# Shaping a minibinder against a yeast thioredoxin domain

The target, a thioredoxin domain-containing protein from Saccharomycetales: MSDFNDKFPTNVNPLYIPLKSSDTSLLSGGDPQELDLAKLFPGETVVFTAAPGAFTPTCTQAHIPDYLKHEKQLKDKGVARVIILCQNDAFVMNAWAKAEGYNADENYFVFASDPNLGISSQLGSDYTLNLKDKGLGERTSRWAAIVKDGKIQFLGAEPDGKYGNVVGINHILKRI

The starting binder, a 79-residue helical minibinder: GIDLDEFDFEALIEAIAEGNYEKEYALEDYFFENADPEEGQAFNNFLRRIRRYKAQGESPEALEYLAEKFRAYMRRLQQ

The predicted pose of the binder on its target:
């Protein structure tokens, strides 16, 4: 309680499959690998935007497309990477990136799995959802973070689960 | 930098406690719009702790105490 300088956890890494512009098939891709947060964070600004599930309507049609459309603005603000995070495994996340129309060798947007919700659960109960009654199991909530030099600059979750004021790209751009 | 004497911490805590998201977000936006990056970072972490305390059923006095600790931290940060 003596300071308010929280660090983003680095003991669990997202899992992702790197995108290759030469491989556009939803039915193929490489192997999952870790995105090493401890190596990524020093000296960098990183944005996380998490959603309850790949291919689900709001995530697919509103949340993620808005972020993808703002690549230039995010880069202009000095954001080194944007991590799109779901409970889904890395194979699903890789296919989802391609389905969203994002297939760039740069991998500026990293479509990544939160393995066993190991990242989101450490952030607190607001950052996971129990959607068993909808047949979806345990999921990430809709949350976003701005991490500067490994420190949490901003971290918040949508209280009603809707894509809106907390995780909205325009709000995040204002906080960078 | 944010003017700590003008910011209505009581209104913010009340809005959070009542689940009045419209009021809460308006106050949060005001703080962030007027805060330096370091102040904004600290404020977000304060908000995370306040919300955690509320979810755990902590007393109103505990929420107020956390706000007092945050204000003290912010004054040190602004020096």
């Amino acid at each position: 309680m003596s300071d308010f300088n929280d660090k983003f956890p680095t003991n669990v890494n997202p899992l992702y499959i790197p995108l290759k512009s030469s491989d556009t098939s939803l039915l193929s891709g490489g192997d999952p690998q870790e995105l090493d947060l401890a190596k990524l964070f020093p000296g960098e600004t990183v944005v996380f935007t998490a959603a309850p599930g790949a291919f689900t309507p709001t995530c697919t049609q509103a949340h993620i497309p808005d972020y993808l459309k703002h690549e230039k603005q995010l880069k202009d603000k000095g954001v080194a990477r944007v991590i799109i995070l779901c409970q889904n495994d890395a194979f699903v996340m890789n296919a989802w990136a391609k389905a969203e129309g994002y297939n760039a060798d740069e991998n500026y947007f990293v479509f990544a799995s939160d393995p066993n919700l190991g990242i989101s659960s450490q952030l607190g109960s607001d950052y996971t959802l129990n959607l068993k009654d909808k047949g979806l199991g345990e999921r990430t909530s809709r949350w976003a973070a701005i991490v500067k030099d490994g420190k949490i600059q901003f971290l918040g979750a949508e209280p009603d689960g809707k894509y809106g004021n907390v995780v909205g790209i325009n709000h995040i751009l204002k906080r960078i | 930098g944010i003017d700590l004497d003008e910011f209505d911490f009581e209104a913010l805590i009340e809005a959070i406690a009542e689940g009045n998201y419209e009021k809460e977000y308006a106050l949060e936006d005001y703080f962030f719009e007027n805060a330096d990056p370091e102040e904004g970072q600290a404020f977000n972490n304060f908000l995370r702790r306040i919300r955690r305390y509320k979810a755990q059923g902590e007393s109103p006095e505990a929420l107020e105490y956390l706000a007092e600790k945050f204000r003290a931290y912010m004054r040190r940060l602004q020096q």

The target's site spans its N-terminal loop (Met1 to Asp6), a strand (Ile152 to Leu155), loop residues Pro159 and Val166, and helical patches around Gln122 to Tyr127 and His171 to Arg175. All structures and binding changes here are computed, and none is confirmed by measurement.

Each variant is compared with the incumbent, the best design so far. Mutated residues belong to the binder, and the residues they contact belong to the target.

## Binder helices 3 and 4

Problem: Is the Gln41→Tyr variant predicted to bind more tightly than the starting design?

Solution: No, less tightly. Neither design has a reliable pose, so contacts cannot explain the cost of this aromatic ring on helix 3.

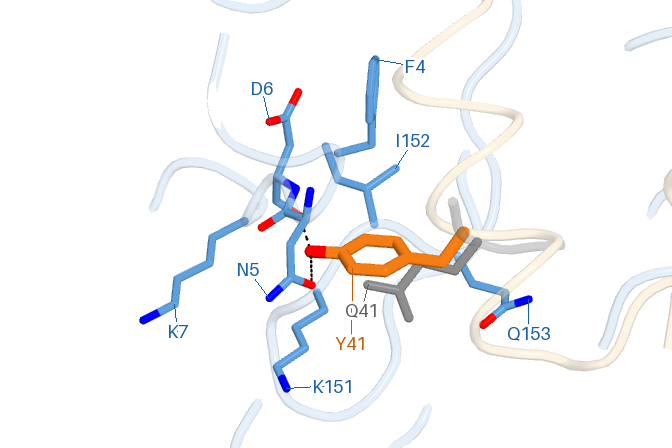
Gln41→Tyr near target Phe4, Lys151 and Gln153, with the old side chain gray, the new one orange and target residues blue. Here and below, any dashes link polar atoms that lie close in one sampled model; only those that persist from model to model count as bonds in the text.

Problem: Judge Leu66→Lys/Phe70→Met: does predicted binding drop?

Solution: Yes, it drops. Helix 4 gains a charge and loses a ring, but placement remains uncertain and neither mutation can be singled out.

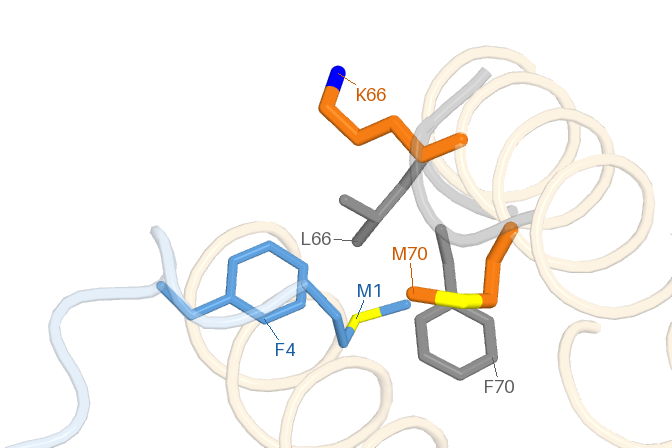
Leu66→Lys/Phe70→Met with target Met1 and Phe4.

Problem: Could you check whether Asn44→Trp/Asn45→Ser/Tyr53→Lys makes a better predicted binder?

Solution: It makes a poorer one. These helix 3 mutations yield no dependable pose, leaving the cause unknown.

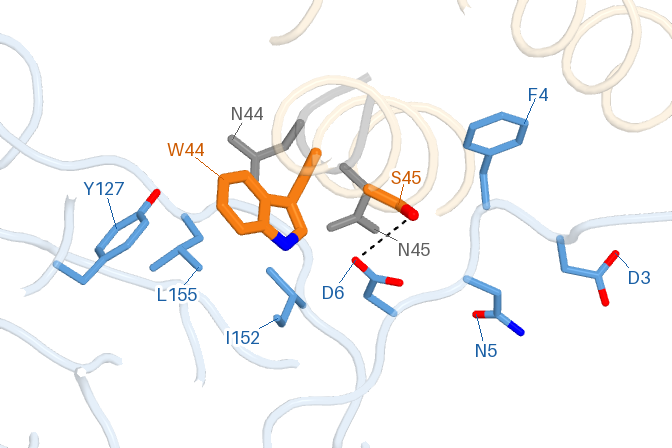
Asn44→Trp/Asn45→Ser with target Phe4, Asp6, Ile152 and Leu155.

Problem: Is modelled binding diminished in the Arg49→Trp variant?

Solution: Yes, diminished. A bulky ring replaces a flexible positive side chain on helix 3, again with no trustworthy contacts to interpret. The starting design remains the incumbent.

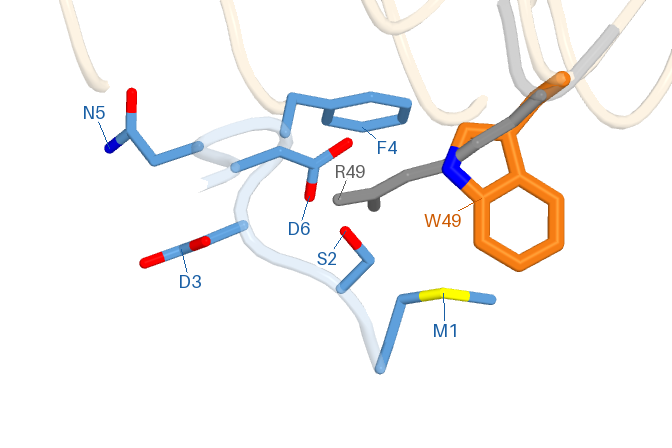
Arg49→Trp beside target residues Met1 to Asp6.

## The aromatic contacts and their neighbours

Problem: Before Phe32→Tyr goes on the order sheet, is it expected to hurt binding?

Solution: No, it helps greatly, and this variant becomes the incumbent. The binder now takes a defined pose, with Tyr32 on helix 2 lying against target Phe154 and Arg175. A ring with a polar tip plausibly suits this mixed aromatic and charged surface, though no specific hydrogen bond accounts for the gain.

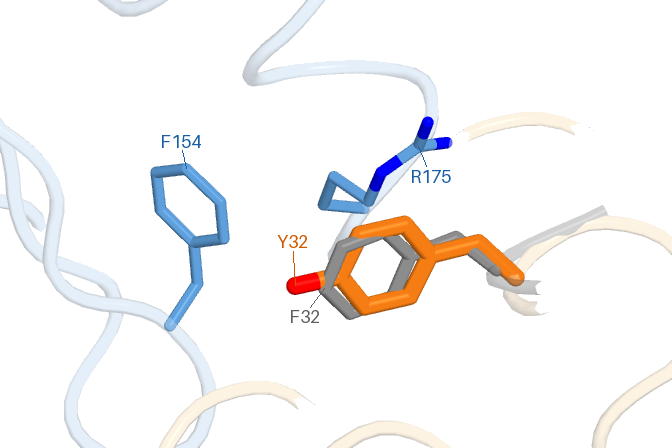
Phe32→Tyr with target Phe154 and Arg175.

Problem: Does Phe46→His give tighter predicted binding than the incumbent?

Solution: No, far weaker. Phe46 on helix 3 rests against target Phe4, and with histidine the pose becomes unreliable. The smaller, more polar ring probably makes a poor partner for that hydrophobic side chain.

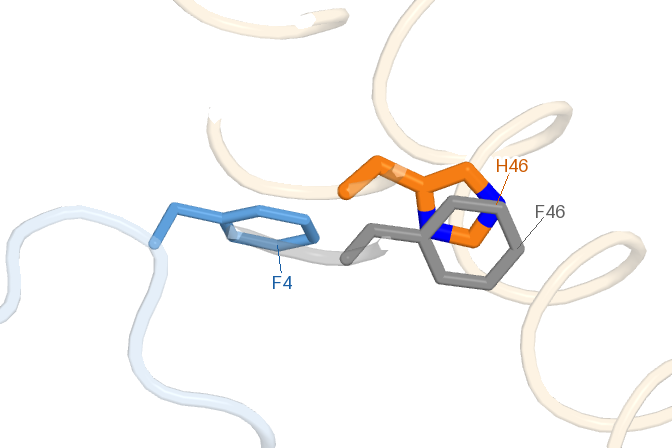
Phe46→His with target Phe4.

Problem: Does computed binding fall with Tyr73→Trp?

Solution: Yes, it falls. Tyr73 on helix 4 touches target Asp3 and Phe4, whereas tryptophan touches Met1 and Phe4. Binder Asn45 also loses its hydrogen bond to the Ile152 backbone. The larger ring may shift how the target's loop sits.

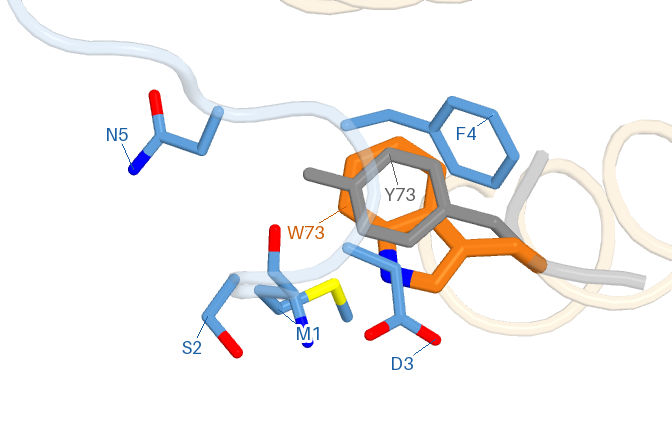
Tyr73→Trp beside target Met1, Asp3 and Phe4.

Problem: Is Tyr25→Met/Asn45→Phe/Phe46→Trp a better predicted binder than the incumbent?

Solution: No, it is a much poorer one. Beforehand, Tyr25 on helix 2 contacts target Asn165 and Val166, Asn45 hydrogen-bonds to the Phe4 and Ile152 backbones, and Phe46 contacts Phe4. Afterwards no pose is dependable. Two bulkier neighbours may crowd the loop, but the mutations are not tested separately.

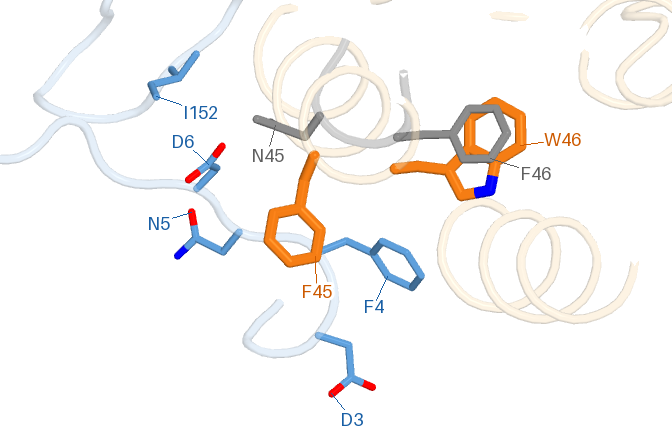
Asn45→Phe/Phe46→Trp with target Phe4, Asp6 and Ile152.

## Helix 3 between the target's loop and strand

Problem: Does Asn45→Thr diminish modelled binding?

Solution: No, it enhances it, and the mutation is kept. Threonine retains the packing and backbone hydrogen bond with target Phe4, but gives up the Ile152 bond and the Asp6 contact. Contacts alone do not explain the gain, though a compact polar side chain may fit more comfortably here.

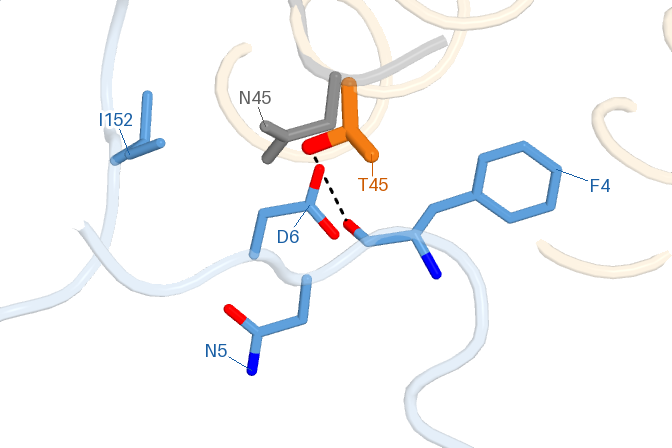
Asn45→Thr with target Phe4, Asp6 and Ile152.

Problem: Would ordering Asp29→Glu/Asn44→Thr mean a loss in predicted binding?

Solution: No, the pair helps and joins the incumbent. On helix 2, the longer Glu29 keeps the salt bridge to target Arg175 and adds a hydrogen bond to His171. Position 44 moves its backbone hydrogen bond from target Leu155 to Gln153, and its packing spreads from Phe154 to all three residues.

Binder Thr45 meanwhile switches its hydrogen bond to the Asp6 backbone, and binder Gln41 reaches Lys151. Either mutation could supply the benefit.

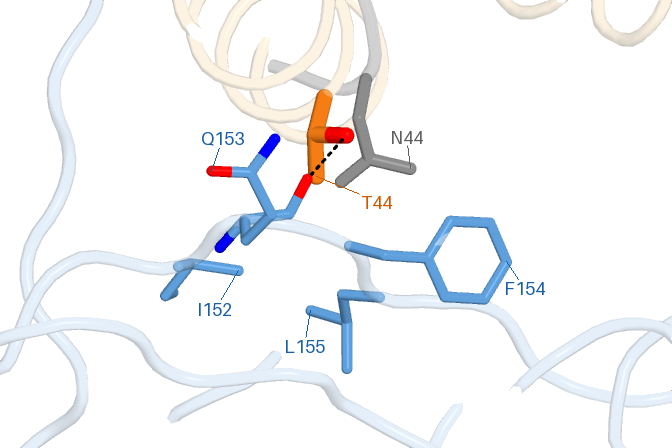
Asn44→Thr beside target strand residues Ile152 to Leu155.

Problem: Is the Pro37→Glu variant expected to bind more tightly?

Solution: No, about as tightly, so proline stays. Both residues on helix 3 hydrogen-bond to target Gln153 through their own backbone. Glutamate adds a salt bridge to Lys148, but exposed ion pairs often barely repay the water they displace, which may apply here.

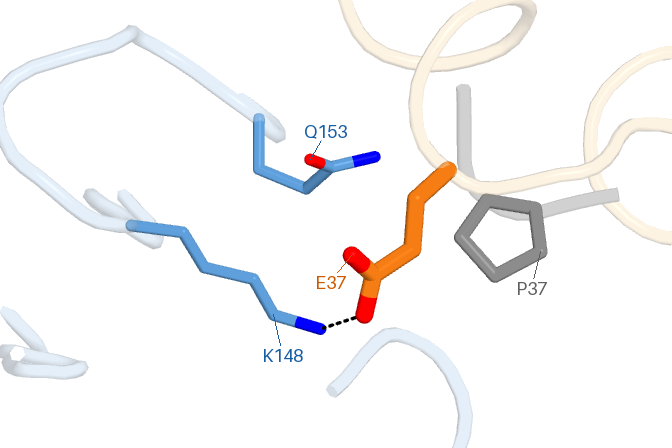
Pro37→Glu with target Lys148 and Gln153.

## Helix 4 and the interface rim

Problem: Judge Phe70→Leu: does computed binding drop?

Solution: Yes, sharply. Phe70 packs against target Phe4, and with leucine the binder cannot be reliably placed. Hydrophobicity alone seems insufficient, so the ring's size and flat face probably matter.

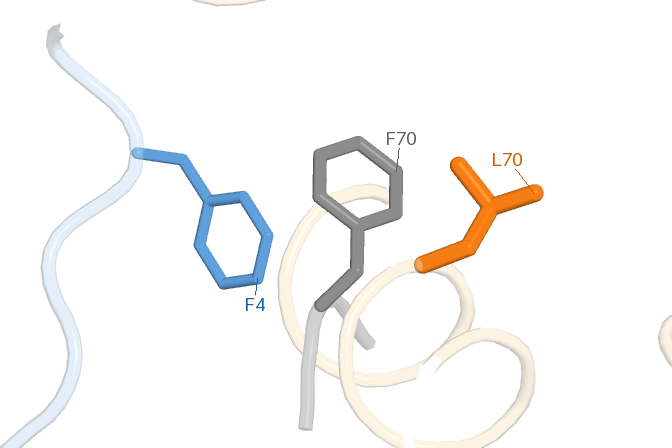
Phe70→Leu, laid onto the earlier design's pose, with target Phe4.

Problem: Please check Gly40→Asp/Arg51→Glu: is it a better predicted binder?

Solution: No, it is far poorer. On helix 3, position 40 only grazes target Gln153 before and after. Arg51 brushes Asp126, Tyr127 and Leu155, whereas Glu51 presses its negative charge against Asp126. Binder Glu33 loses its Arg175 salt bridge, and binder Arg48 its hydrogen bond to the Gln122 backbone. Repulsion is a plausible cause, although Asp40 may contribute.

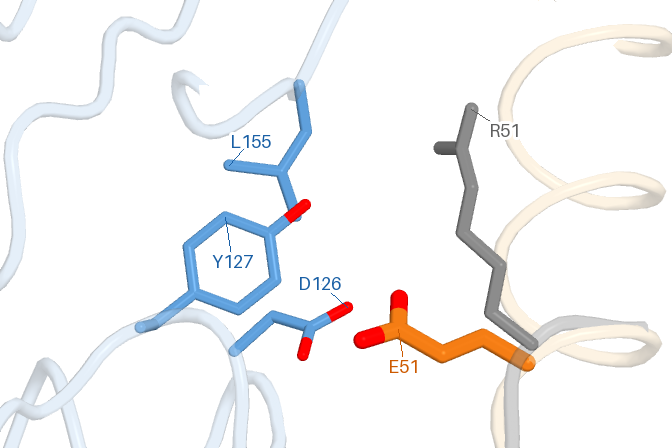
Arg51→Glu with target Asp126, Tyr127 and Leu155.

Problem: Is modelled binding diminished by Phe70→Tyr?

Solution: Yes, diminished. The ring still meets target Phe4, but binder Gln41 trades Lys151 for contacts with Phe4 and Asn5, and binder Arg48 loses its Gln122 bond. The added hydroxyl may fit poorly in this hydrophobic cluster. Together with the leucine variant, this suggests a preference for a plain aromatic ring.

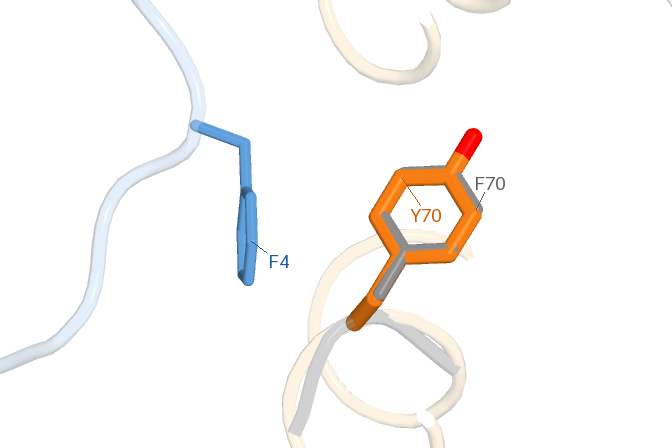
Phe70→Tyr with target Phe4.

## Charged side chains on helices 2 and 3

Problem: Before ordering Glu33→Asp/Gln41→Ala/Ala55→Asp, should we expect binding to suffer?

Solution: No, predicted binding improves, and all three are carried forward. Asp33 keeps the salt bridges to target Lys174 and Arg175. Ala41 leaves Lys151 but still touches Gln153. Asp55 turns a glancing contact with Ser125 into a hydrogen bond, and binder Glu29 now also packs against His171. These additions may help, but no mutation is isolated.

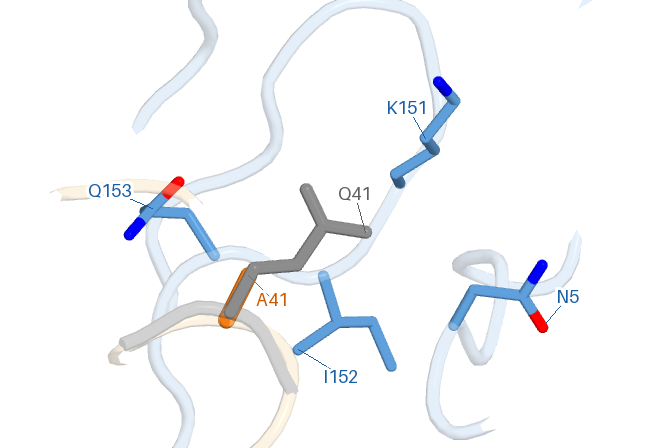
Gln41→Ala with target Asn5, Lys151 and Gln153.

Problem: Does Arg52→Ala tighten predicted binding?

Solution: No, it is about the same, and Arg52 stays. Neither side chain makes a lasting contact with the target, which probably explains why this helix 3 position tolerates the change.

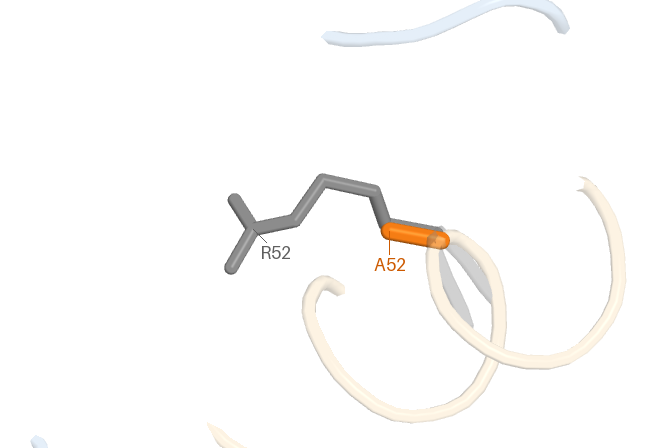
Arg52→Ala, with no target residue close enough to draw.

Problem: Judge Glu29→Asp/Asp33→Glu/Arg49→Lys: does modelled binding drop?

Solution: Yes, it drops, although every charge is preserved. Asp29 keeps target Arg175 but loses His171, and Glu33 only skims Lys174 and Arg175. Lys49 retains the Asp3 backbone bond and Phe4 contact but lacks arginine's salt bridge to Asp6. Binder Arg48 also loses its Gln122 bond. Reach and shape appear to matter, though the blame cannot be divided, and Glu33 does form both salt bridges in an earlier incumbent.

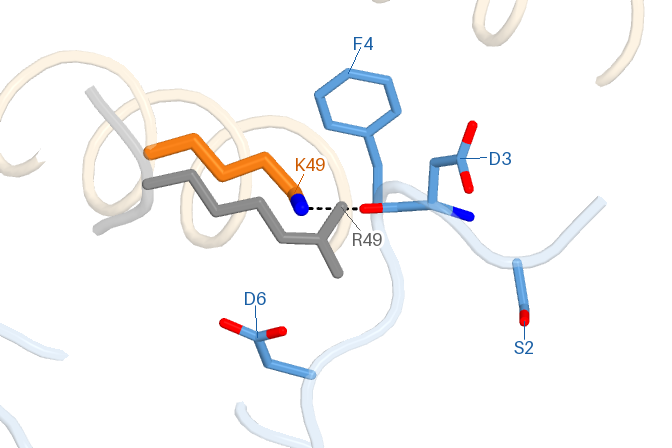
Arg49→Lys with target Asp3, Phe4 and Asp6.

## What this target asks of a binder

The best design carries Asp29→Glu/Phe32→Tyr/Glu33→Asp/Gln41→Ala/Asn44→Thr/Asn45→Thr/Ala55→Asp. It has a confidently modelled interface and is predicted to bind far better than the start.

Its sequence is: GIDLDEFDFEALIEAIAEGNYEKEYALEEYFYDNADPEEGAAFTTFLRRIRRYKDQGESPEALEYLAEKFRAYMRRLQQ

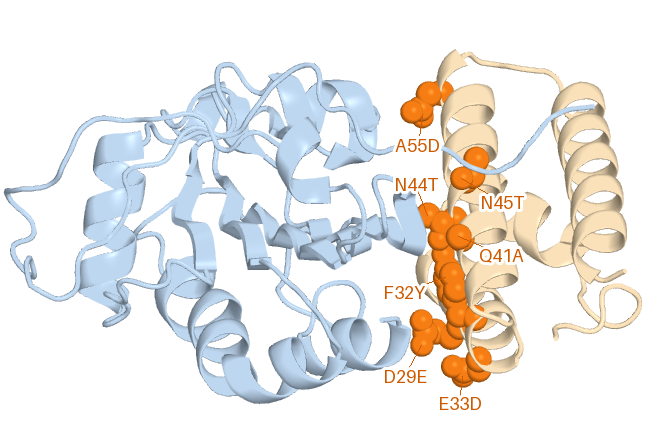
The final complex, with the target pale blue, the binder pale orange and side chains that differ from the start as orange spheres.

The predictions favor enclosing target Phe4 with binder Phe46, Phe70 and Tyr73, supported by Leu66 and Lys69. On helix 2, they favor Tyr32 against target Phe154 and Arg175, the largest gain from a single mutation. Beside it, acidic Glu29 and Asp33 engage the target's His171, Lys174 and Arg175.

Along helix 3, the favored design uses compact Ala41, Thr44 and Thr45 against the target's strand and loop. Binder Arg48 and Arg49 pair with target Asp6 and hydrogen-bond to the target backbone, while binder Asp55 reaches Ser125. Several of these choices are supported only in combination.

The predictions argue against resizing the rings around target Phe4 or making them more polar, and probably against an acid facing target Asp126. An extra salt bridge at the edge brings no clear predicted gain, and keeping the same charge does not guarantee keeping the same contacts.